Improving a small helical binder against a CPCC domain protein

The target is a cysteine-rich CPCC domain-containing protein from the bacterial family Hyphomonadaceae, and the chain used here may be just one domain of it.

Target sequence: MFKRSTCQCCRLPTLLSSDGFEPCTVCGWDDTRLEDGLTPETAREHLLQNGPANQTAETALSNPARMELIAYAMSVLNGHEKLDSALLESLLLADEMAQDF

The site is mostly helical. It takes in Pro64, Ala65 and Glu68 and much of the stretch from Asp84 to the terminal Phe101, along with Met1 and Phe2 at the other end of the chain. The binder is a 64-residue miniprotein with two helices.

Starting binder: HHHHNYTEEEREIAREIFFIMLDIAYDEIQYLKQQGVDGEVLRELVEMMLEFFKEFYEEYIKPN

In silico complex, binder last:
């Protein structure tokens, strides 16, 4: 569970596998986007400007663990906090544990 | 005010303990889901566990 690959878009260690078909839980990137002509760099630019595409206030209220994960991830990406893999892992697992409730 | 200043070696040990505790927490939640525990109860447990892990991180792992 704690060996994660780095997402090409957000550059955080969020991926459970390195095969490129798993969507990043933070930003939604997977390698099928390359077939659509989207680059990780362009996707990252959109992420930094707009946040994750599928995150809204209503989504955050319905899943507090996801809200905290996204808030921390964005604070790291914007340079407001330094990445700590232990803290990130706890947030990723809390989000994963809450998905099916 | 807490006066414990942990060395880098001590923080590395705390980090190992943290990940062991995360593994245990994850397995416990999955077990309770399999046993049919109500989703609202599970959500509360996840939130409490996350708060514990954040406090553990701040106290024992985060650099001074």

All structures and binding effects described here come from prediction, and none from laboratory measurement. Each step mutates the current lead, the best design so far, and is judged against it.

The first step makes A25L and Q30R in the binder's first helix. The starting design has no reliable placement on the target, so neither old residue has known contacts. In this variant, the binder's predicted hold on the target is about unchanged. Its placement is still uncertain, and the starting design remains the current lead.

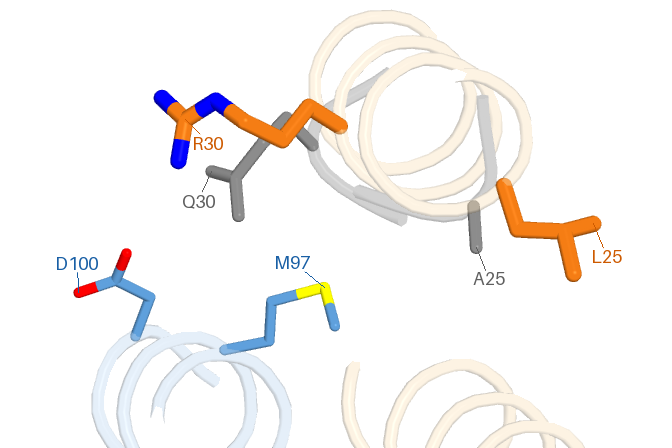
Q30R and A25L are shown with target Met97 and Asp100; in the close-ups, old side chains are gray, new ones orange and target residues blue. Here and below, any dashes link polar atoms that lie close in one sampled model; the text follows the consensus of the predictions, so the two can differ.

Next, L22Y and I29Y exchange two aliphatic side chains on the same helix, neither with known partners, for aromatic rings. Per the model, binding moves downward. No trustworthy complex emerges to explain why, and both mutations are dropped.

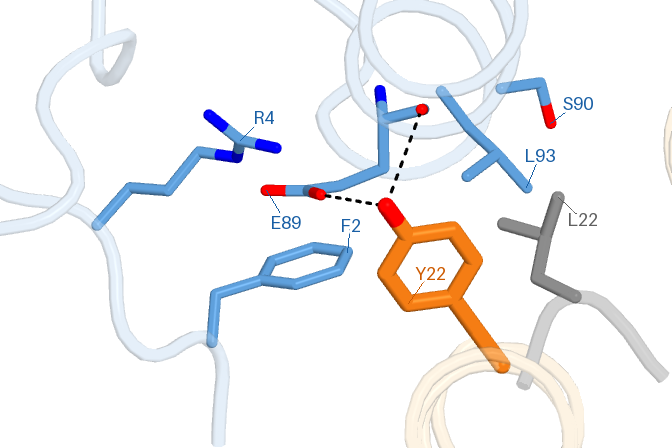
L22Y is shown with target Phe2, Arg4, Glu89, Ser90 and Leu93.

D23N removes a negative charge from the first helix while roughly preserving the shape of Asp23, whose contacts are likewise unknown. Following D23N, the binder is expected to bind less tightly. With the pose unresolved, no particular interaction can be blamed.

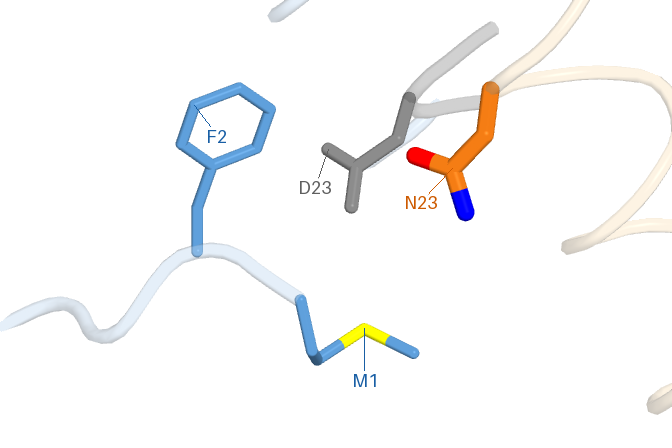
D23N is shown with target Met1 and Phe2.

Through L42E, the second helix trades a leucine with no assigned partner for an acid, and predicted affinity falls. The target's site is itself acidic, so more negative charge may be unwelcome, but there is no dependable pose to support that idea.

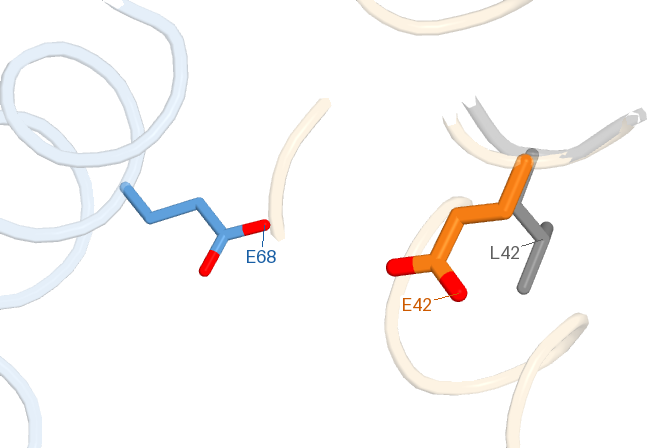
L42E is shown with target Glu68, with the two designs superimposed.

K33R and G39K then alter the two helices near the turn that joins them, where neither old residue has a defined contact. Set against the current lead, this variant is predicted to bind tighter. It also takes up a well-defined position, with binder Arg33 and Lys39 both resting against target Phe101. Long basic side chains suit such a spot, since their hydrocarbon stems can cover an aromatic ring and their charges complement an acidic chain end. Either mutation or both may be responsible, and the pair is carried forward in the new lead.

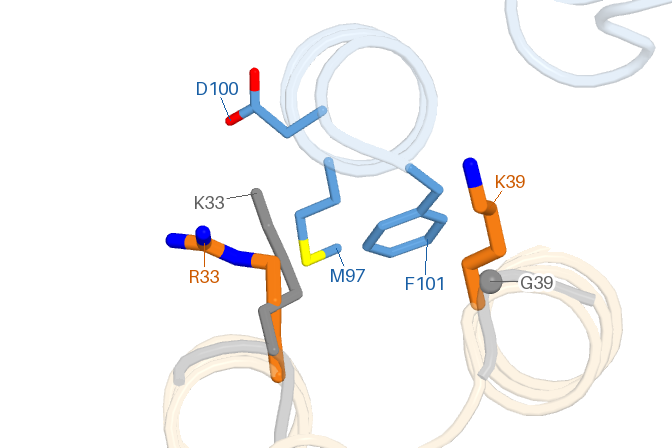
K33R and G39K are shown with target Met97, Asp100 and Phe101.

K39L and L42Y change two second-helix residues that both lie against target Phe101. In predicted binding, the advantage goes to the current lead by a wide margin. The variant no longer has a clear position on the target. Losing the lysine's charge or crowding the ring with a tyrosine could each do harm, and this step cannot separate them.

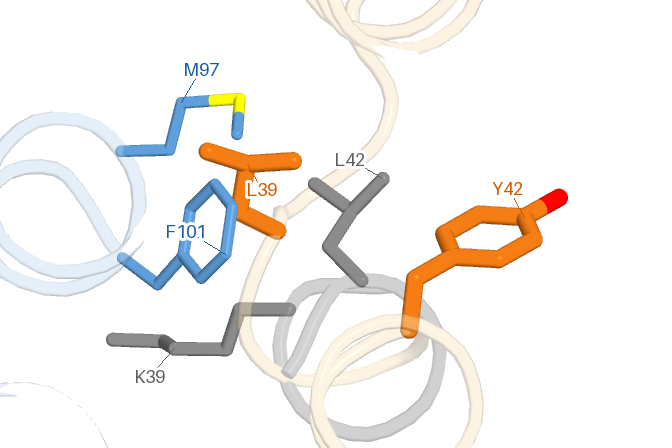
K39L and L42Y are shown with target Met97 and Phe101, with the two designs superimposed.

Y26N and R33V shorten two first-helix side chains. Binder Tyr26 covers target Leu93 and Met97, while Arg33 meets Phe101. In this variant, the modelled hold on the target is far weaker, and the placement becomes unreliable. Asparagine probably cannot replace a broad ring on a hydrophobic patch, and valine lacks both the reach and the charge of arginine, though their separate costs are unknown.

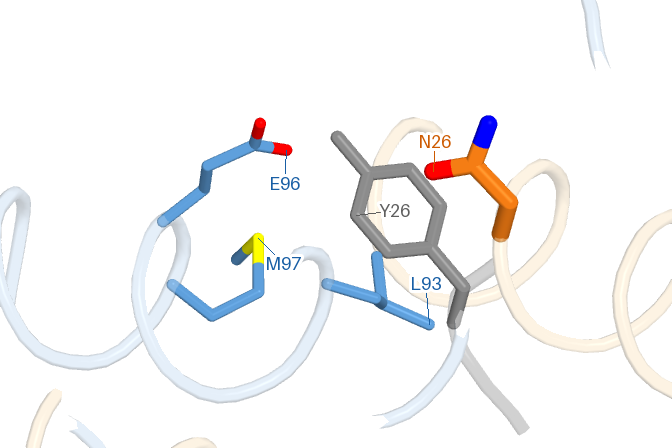
Y26N is shown with target Leu93, Glu96 and Met97.

L22M swaps one hydrophobic side chain for another in the middle of the first helix, where Leu22 sits against target Glu89, Ser90 and Leu93. Per the model, binding moves sharply downward, and the complex is no longer well defined. Methionine is longer, unbranched and more flexible, so the likely lesson is that this spot depends on shape as well as hydrophobicity.

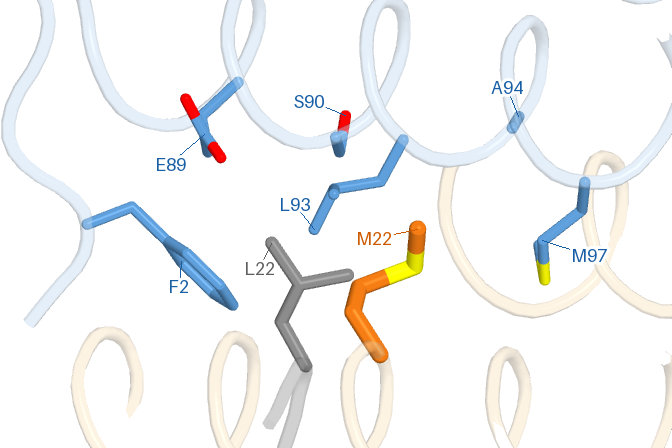
L22M is shown with target Phe2, Glu89, Ser90, Leu93, Ala94 and Met97.

D23S puts a small polar residue in place of binder Asp23, which only grazes target Phe2. Following D23S, the binder is expected to bind much less tightly, and it loses its settled pose. So light a contact does not explain the drop. Asparagine also fared worse here, which suggests that the aspartate's charge matters, perhaps within the binder itself.

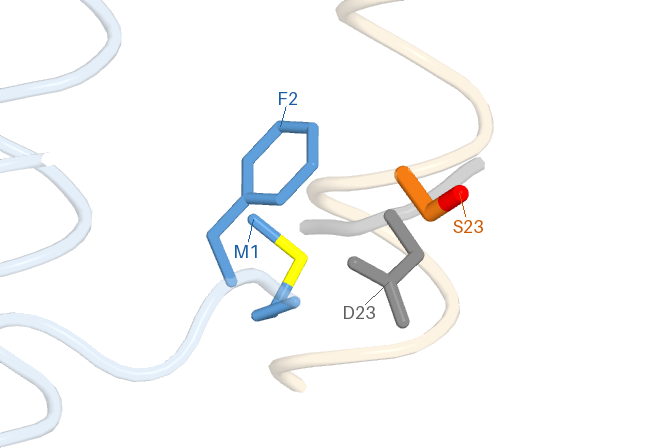
D23S is shown with target Met1 and Phe2.

Through Q30F, an aromatic ring replaces a first-helix glutamine that just brushes target Met97. Predicted affinity falls steeply, leaving no credible placement. Phenylalanine often pairs well with methionine, but there may be too little room here for a rigid ring. The contacts do not settle the question.

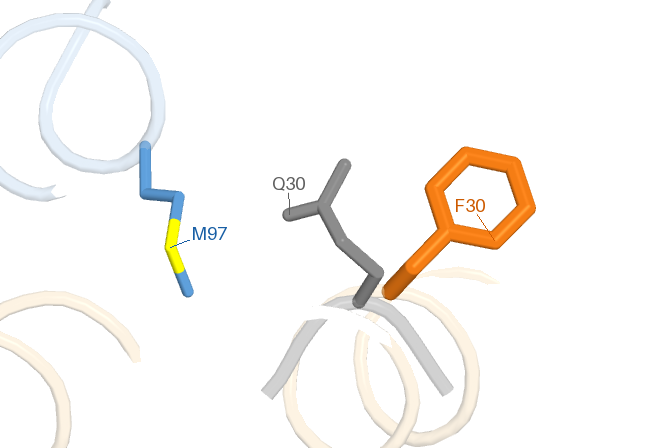
Q30F is shown with target Met97.

F18I and Y57A remove an aromatic ring from each helix. Binder Phe18 lies over target Ala86 and Ser90, and Tyr57 leans on Asp84 and Leu87. Against the current lead, the variant is predicted to bind far more weakly, and its position is uncertain. The two rings probably enclose this end of the target helix in a way that smaller side chains cannot, although either loss might account for the result.

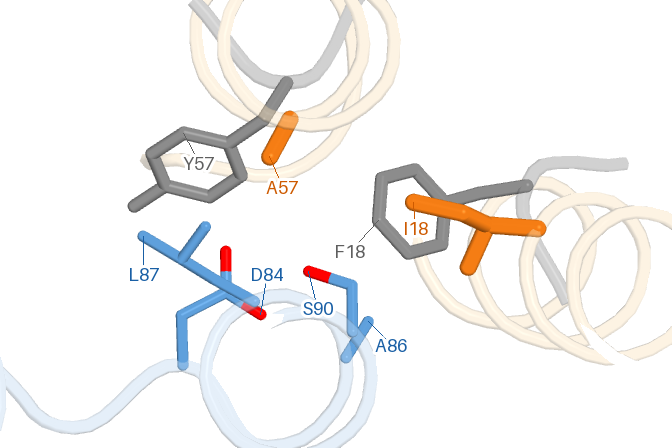
F18I and Y57A are shown with target Asp84, Ala86, Leu87 and Ser90.

E47M replaces an acid on the second helix that makes only glancing contact with target Pro64. In predicted binding, the advantage goes to the variant, and it is large. Binder Met47 now nestles against both Pro64 and Ala65. A flexible nonpolar chain seems a better match for these small nonpolar residues, and the mutation also removes a negative charge from the vicinity of target Glu68. E47M joins the current lead.

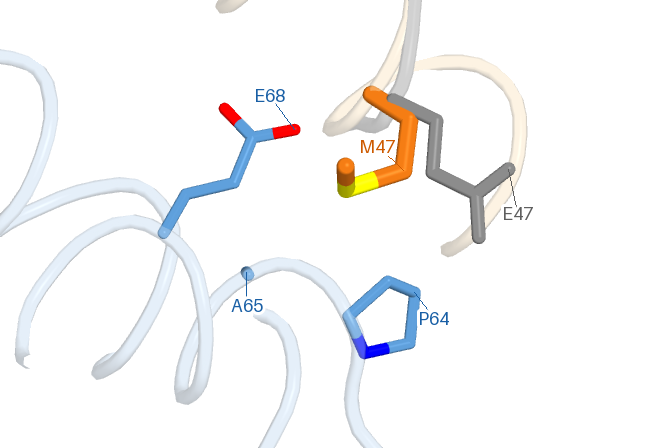
E47M is shown with target Pro64, Ala65 and Glu68.

L22P introduces proline where the binder's leucine meets target Glu89, Ser90 and Leu93. In this variant, the computed hold is far weaker. Pro22 reaches only Ser90. Nearby, binder Phe19 loses Ala86 and Glu89, Phe18 gives up Ser90 and picks up Leu87, and Asp23 comes close to the like charge of target Glu89. A new contact between binder Ile29 and target Phe101 does not compensate. Proline cannot donate a backbone hydrogen bond, so it probably distorts the helix and shifts its neighbors.

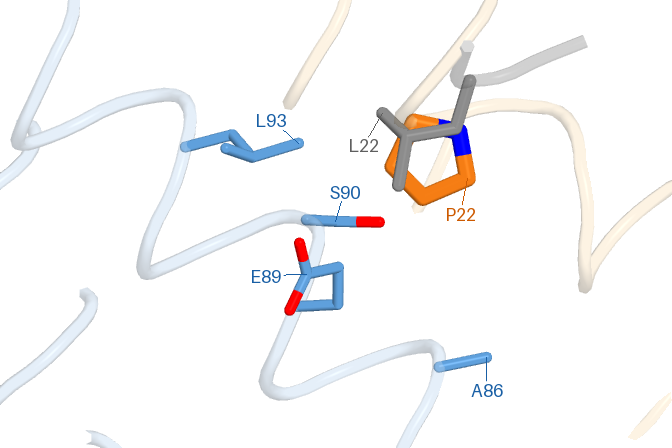
L22P is shown with target Ala86, Glu89, Ser90 and Leu93.

L42V and R43K are conservative mutations of adjacent second-helix residues, both in contact with target Phe101. Per the model, binding moves far downward, and the binder can no longer be placed with confidence. Valine's branching near the backbone is unfavorable in a helix and may contribute, but the contacts offer no clear explanation and neither mutation is tested alone.

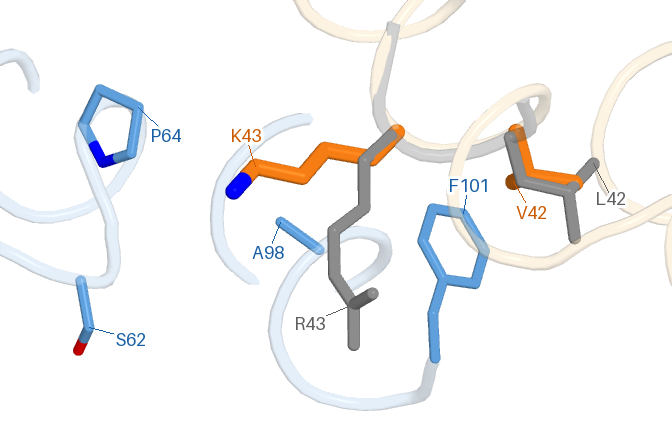
R43K and L42V are shown with target Ser62, Pro64, Ala98 and Phe101, with the two designs superimposed.

F19Y and R43Q change one residue on each helix. Binder Phe19 touches target Met1, Ala86 and Glu89, and Arg43 lies against Phe101. Following these mutations, the binder is expected to bind more tightly. Tyr19 keeps the old ring's partners and adds a hydrogen bond to the backbone of Ala86. Gln43 contacts Pro64 instead of Phe101, and binder Leu50 gains a contact with Ala65. The added hydroxyl and a better-seated second helix are both plausible causes, so the credit stays with the pair, which enters the current lead.

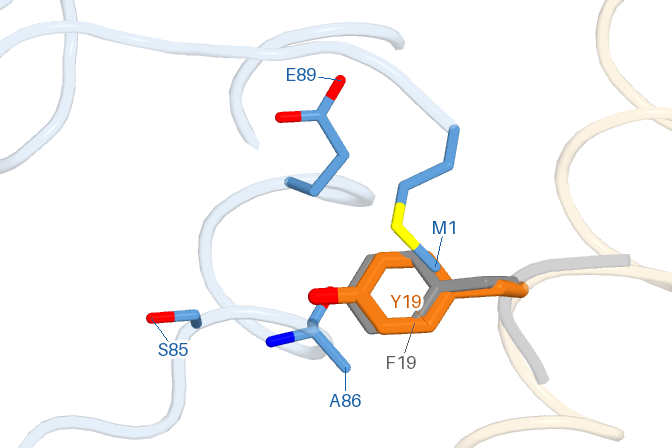
F19Y is shown with target Met1, Ser85, Ala86 and Glu89.

Through L22M, the binder is modified again at the leucine that faces target Glu89, Ser90 and Leu93, now in the updated lead. Its predicted affinity falls, though less severely than before. Met22 keeps the same partners, but on the other helix binder Val46 loses touch with target Met97. The longer side chain may alter how the two helices sit, and leucine stays.

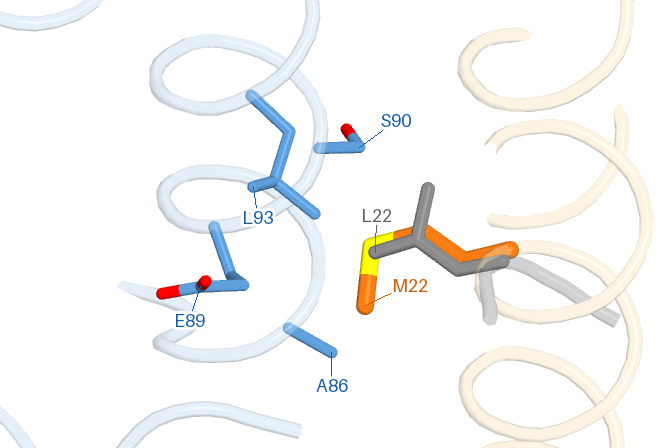
L22M is shown with target Ala86, Glu89, Ser90 and Leu93.

L42G and F53L shrink two second-helix residues. Leu42 rests against target Phe101, while Phe53 only skims Ser90. The variant and the current lead are predicted to bind about the same. Gly42 retains just a trace of contact with Phe101, and Leu53 still skims Ser90. Elsewhere, binder Tyr26 gains a hydrogen bond to target Glu96 and Gln43 gains one to the backbone of Ala98, while Gln30 loses Met97 and Leu50 trades Ala65 for Glu68. Gains and losses appear to cancel, suggesting that the Leu42 contact is dispensable in this setting. The lead is unchanged.

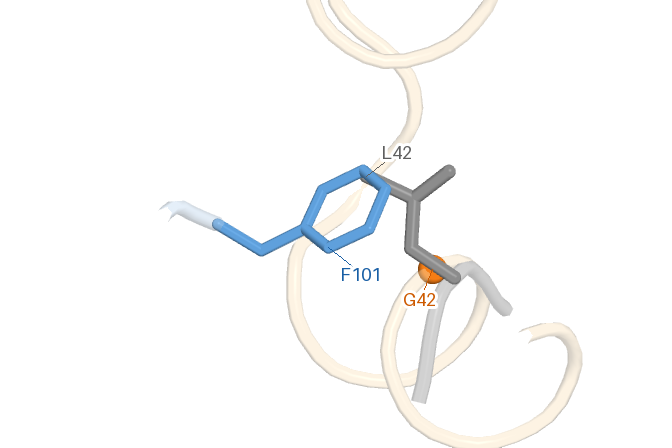
L42G is shown with target Phe101.

L22E and K54L put an acid on the first helix and take a base off the second. Leu22 contacts target Glu89, Ser90 and Leu93, and Lys54 forms a salt bridge with Glu68. In predicted binding, the current lead has a large advantage. Glu22 hydrogen-bonds to the side chain and backbone of Ser90 but gives up Glu89 and Leu93, while Leu54 touches Leu87 and forfeits the salt bridge. Binder Gln30 also loses target Met97, Met49 loses Ala94, and Leu50 shifts from Ala65 to Glu68. The new hydrogen bonds probably cannot repay the lost packing and charge pairing, though the blame cannot be divided between the mutations.

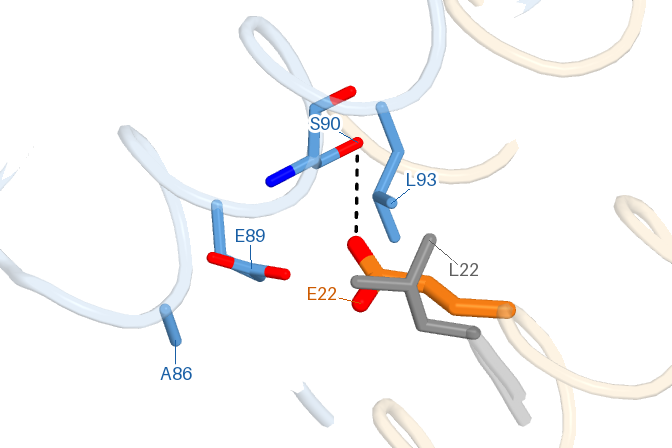
L22E is shown with target Ala86, Glu89, Ser90 and Leu93.

The best design overall carries F19Y, K33R, G39K, R43Q and E47M. It is predicted to bind far better than the starting design, and its modelled interface is well defined.

Final binder: HHHHNYTEEEREIAREIFYIMLDIAYDEIQYLRQQGVDKEVLQELVMMMLEFFKEFYEEYIKPN

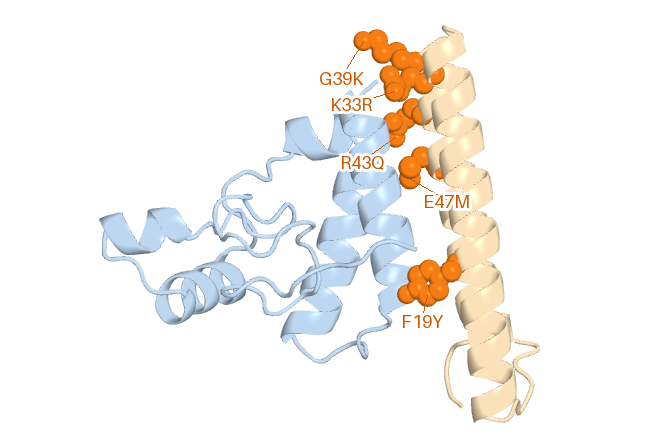
The whole complex is shown with the target in pale blue, the binder in pale orange and the side chains that differ from the start as orange spheres.

The predictions favor a binder that covers the target helix from Ala86 to Met97 with close-fitting hydrophobic side chains. On the binder's first helix, that means aromatic rings at 18, 19 and 26 and leucine at 22, with Ile29 and Gln30 beside target Met97. On the second, Val46, Met49 and Leu50 gather around target Ala94, and Tyr57 meets Leu87. A nonpolar side chain at binder position 47, facing target Pro64 and Ala65, has the clearest support from a single mutation, and Gln43 adjoins the same patch.

At the edges, the models favor long basic side chains. Binder Arg33 and Lys39 flank target Phe101, while Arg15 and Lys54 form salt bridges with target Asp84 and Glu68, although Arg15 is never varied. The predictions argue against replacing binder Leu22, even with methionine, and against an acid at 47, phenylalanine at 30 or the loss of Asp23. With less certainty, since those mutations come in pairs, they also discourage shrinking the rings at 18, 26 and 57 or making the basic positions nonpolar.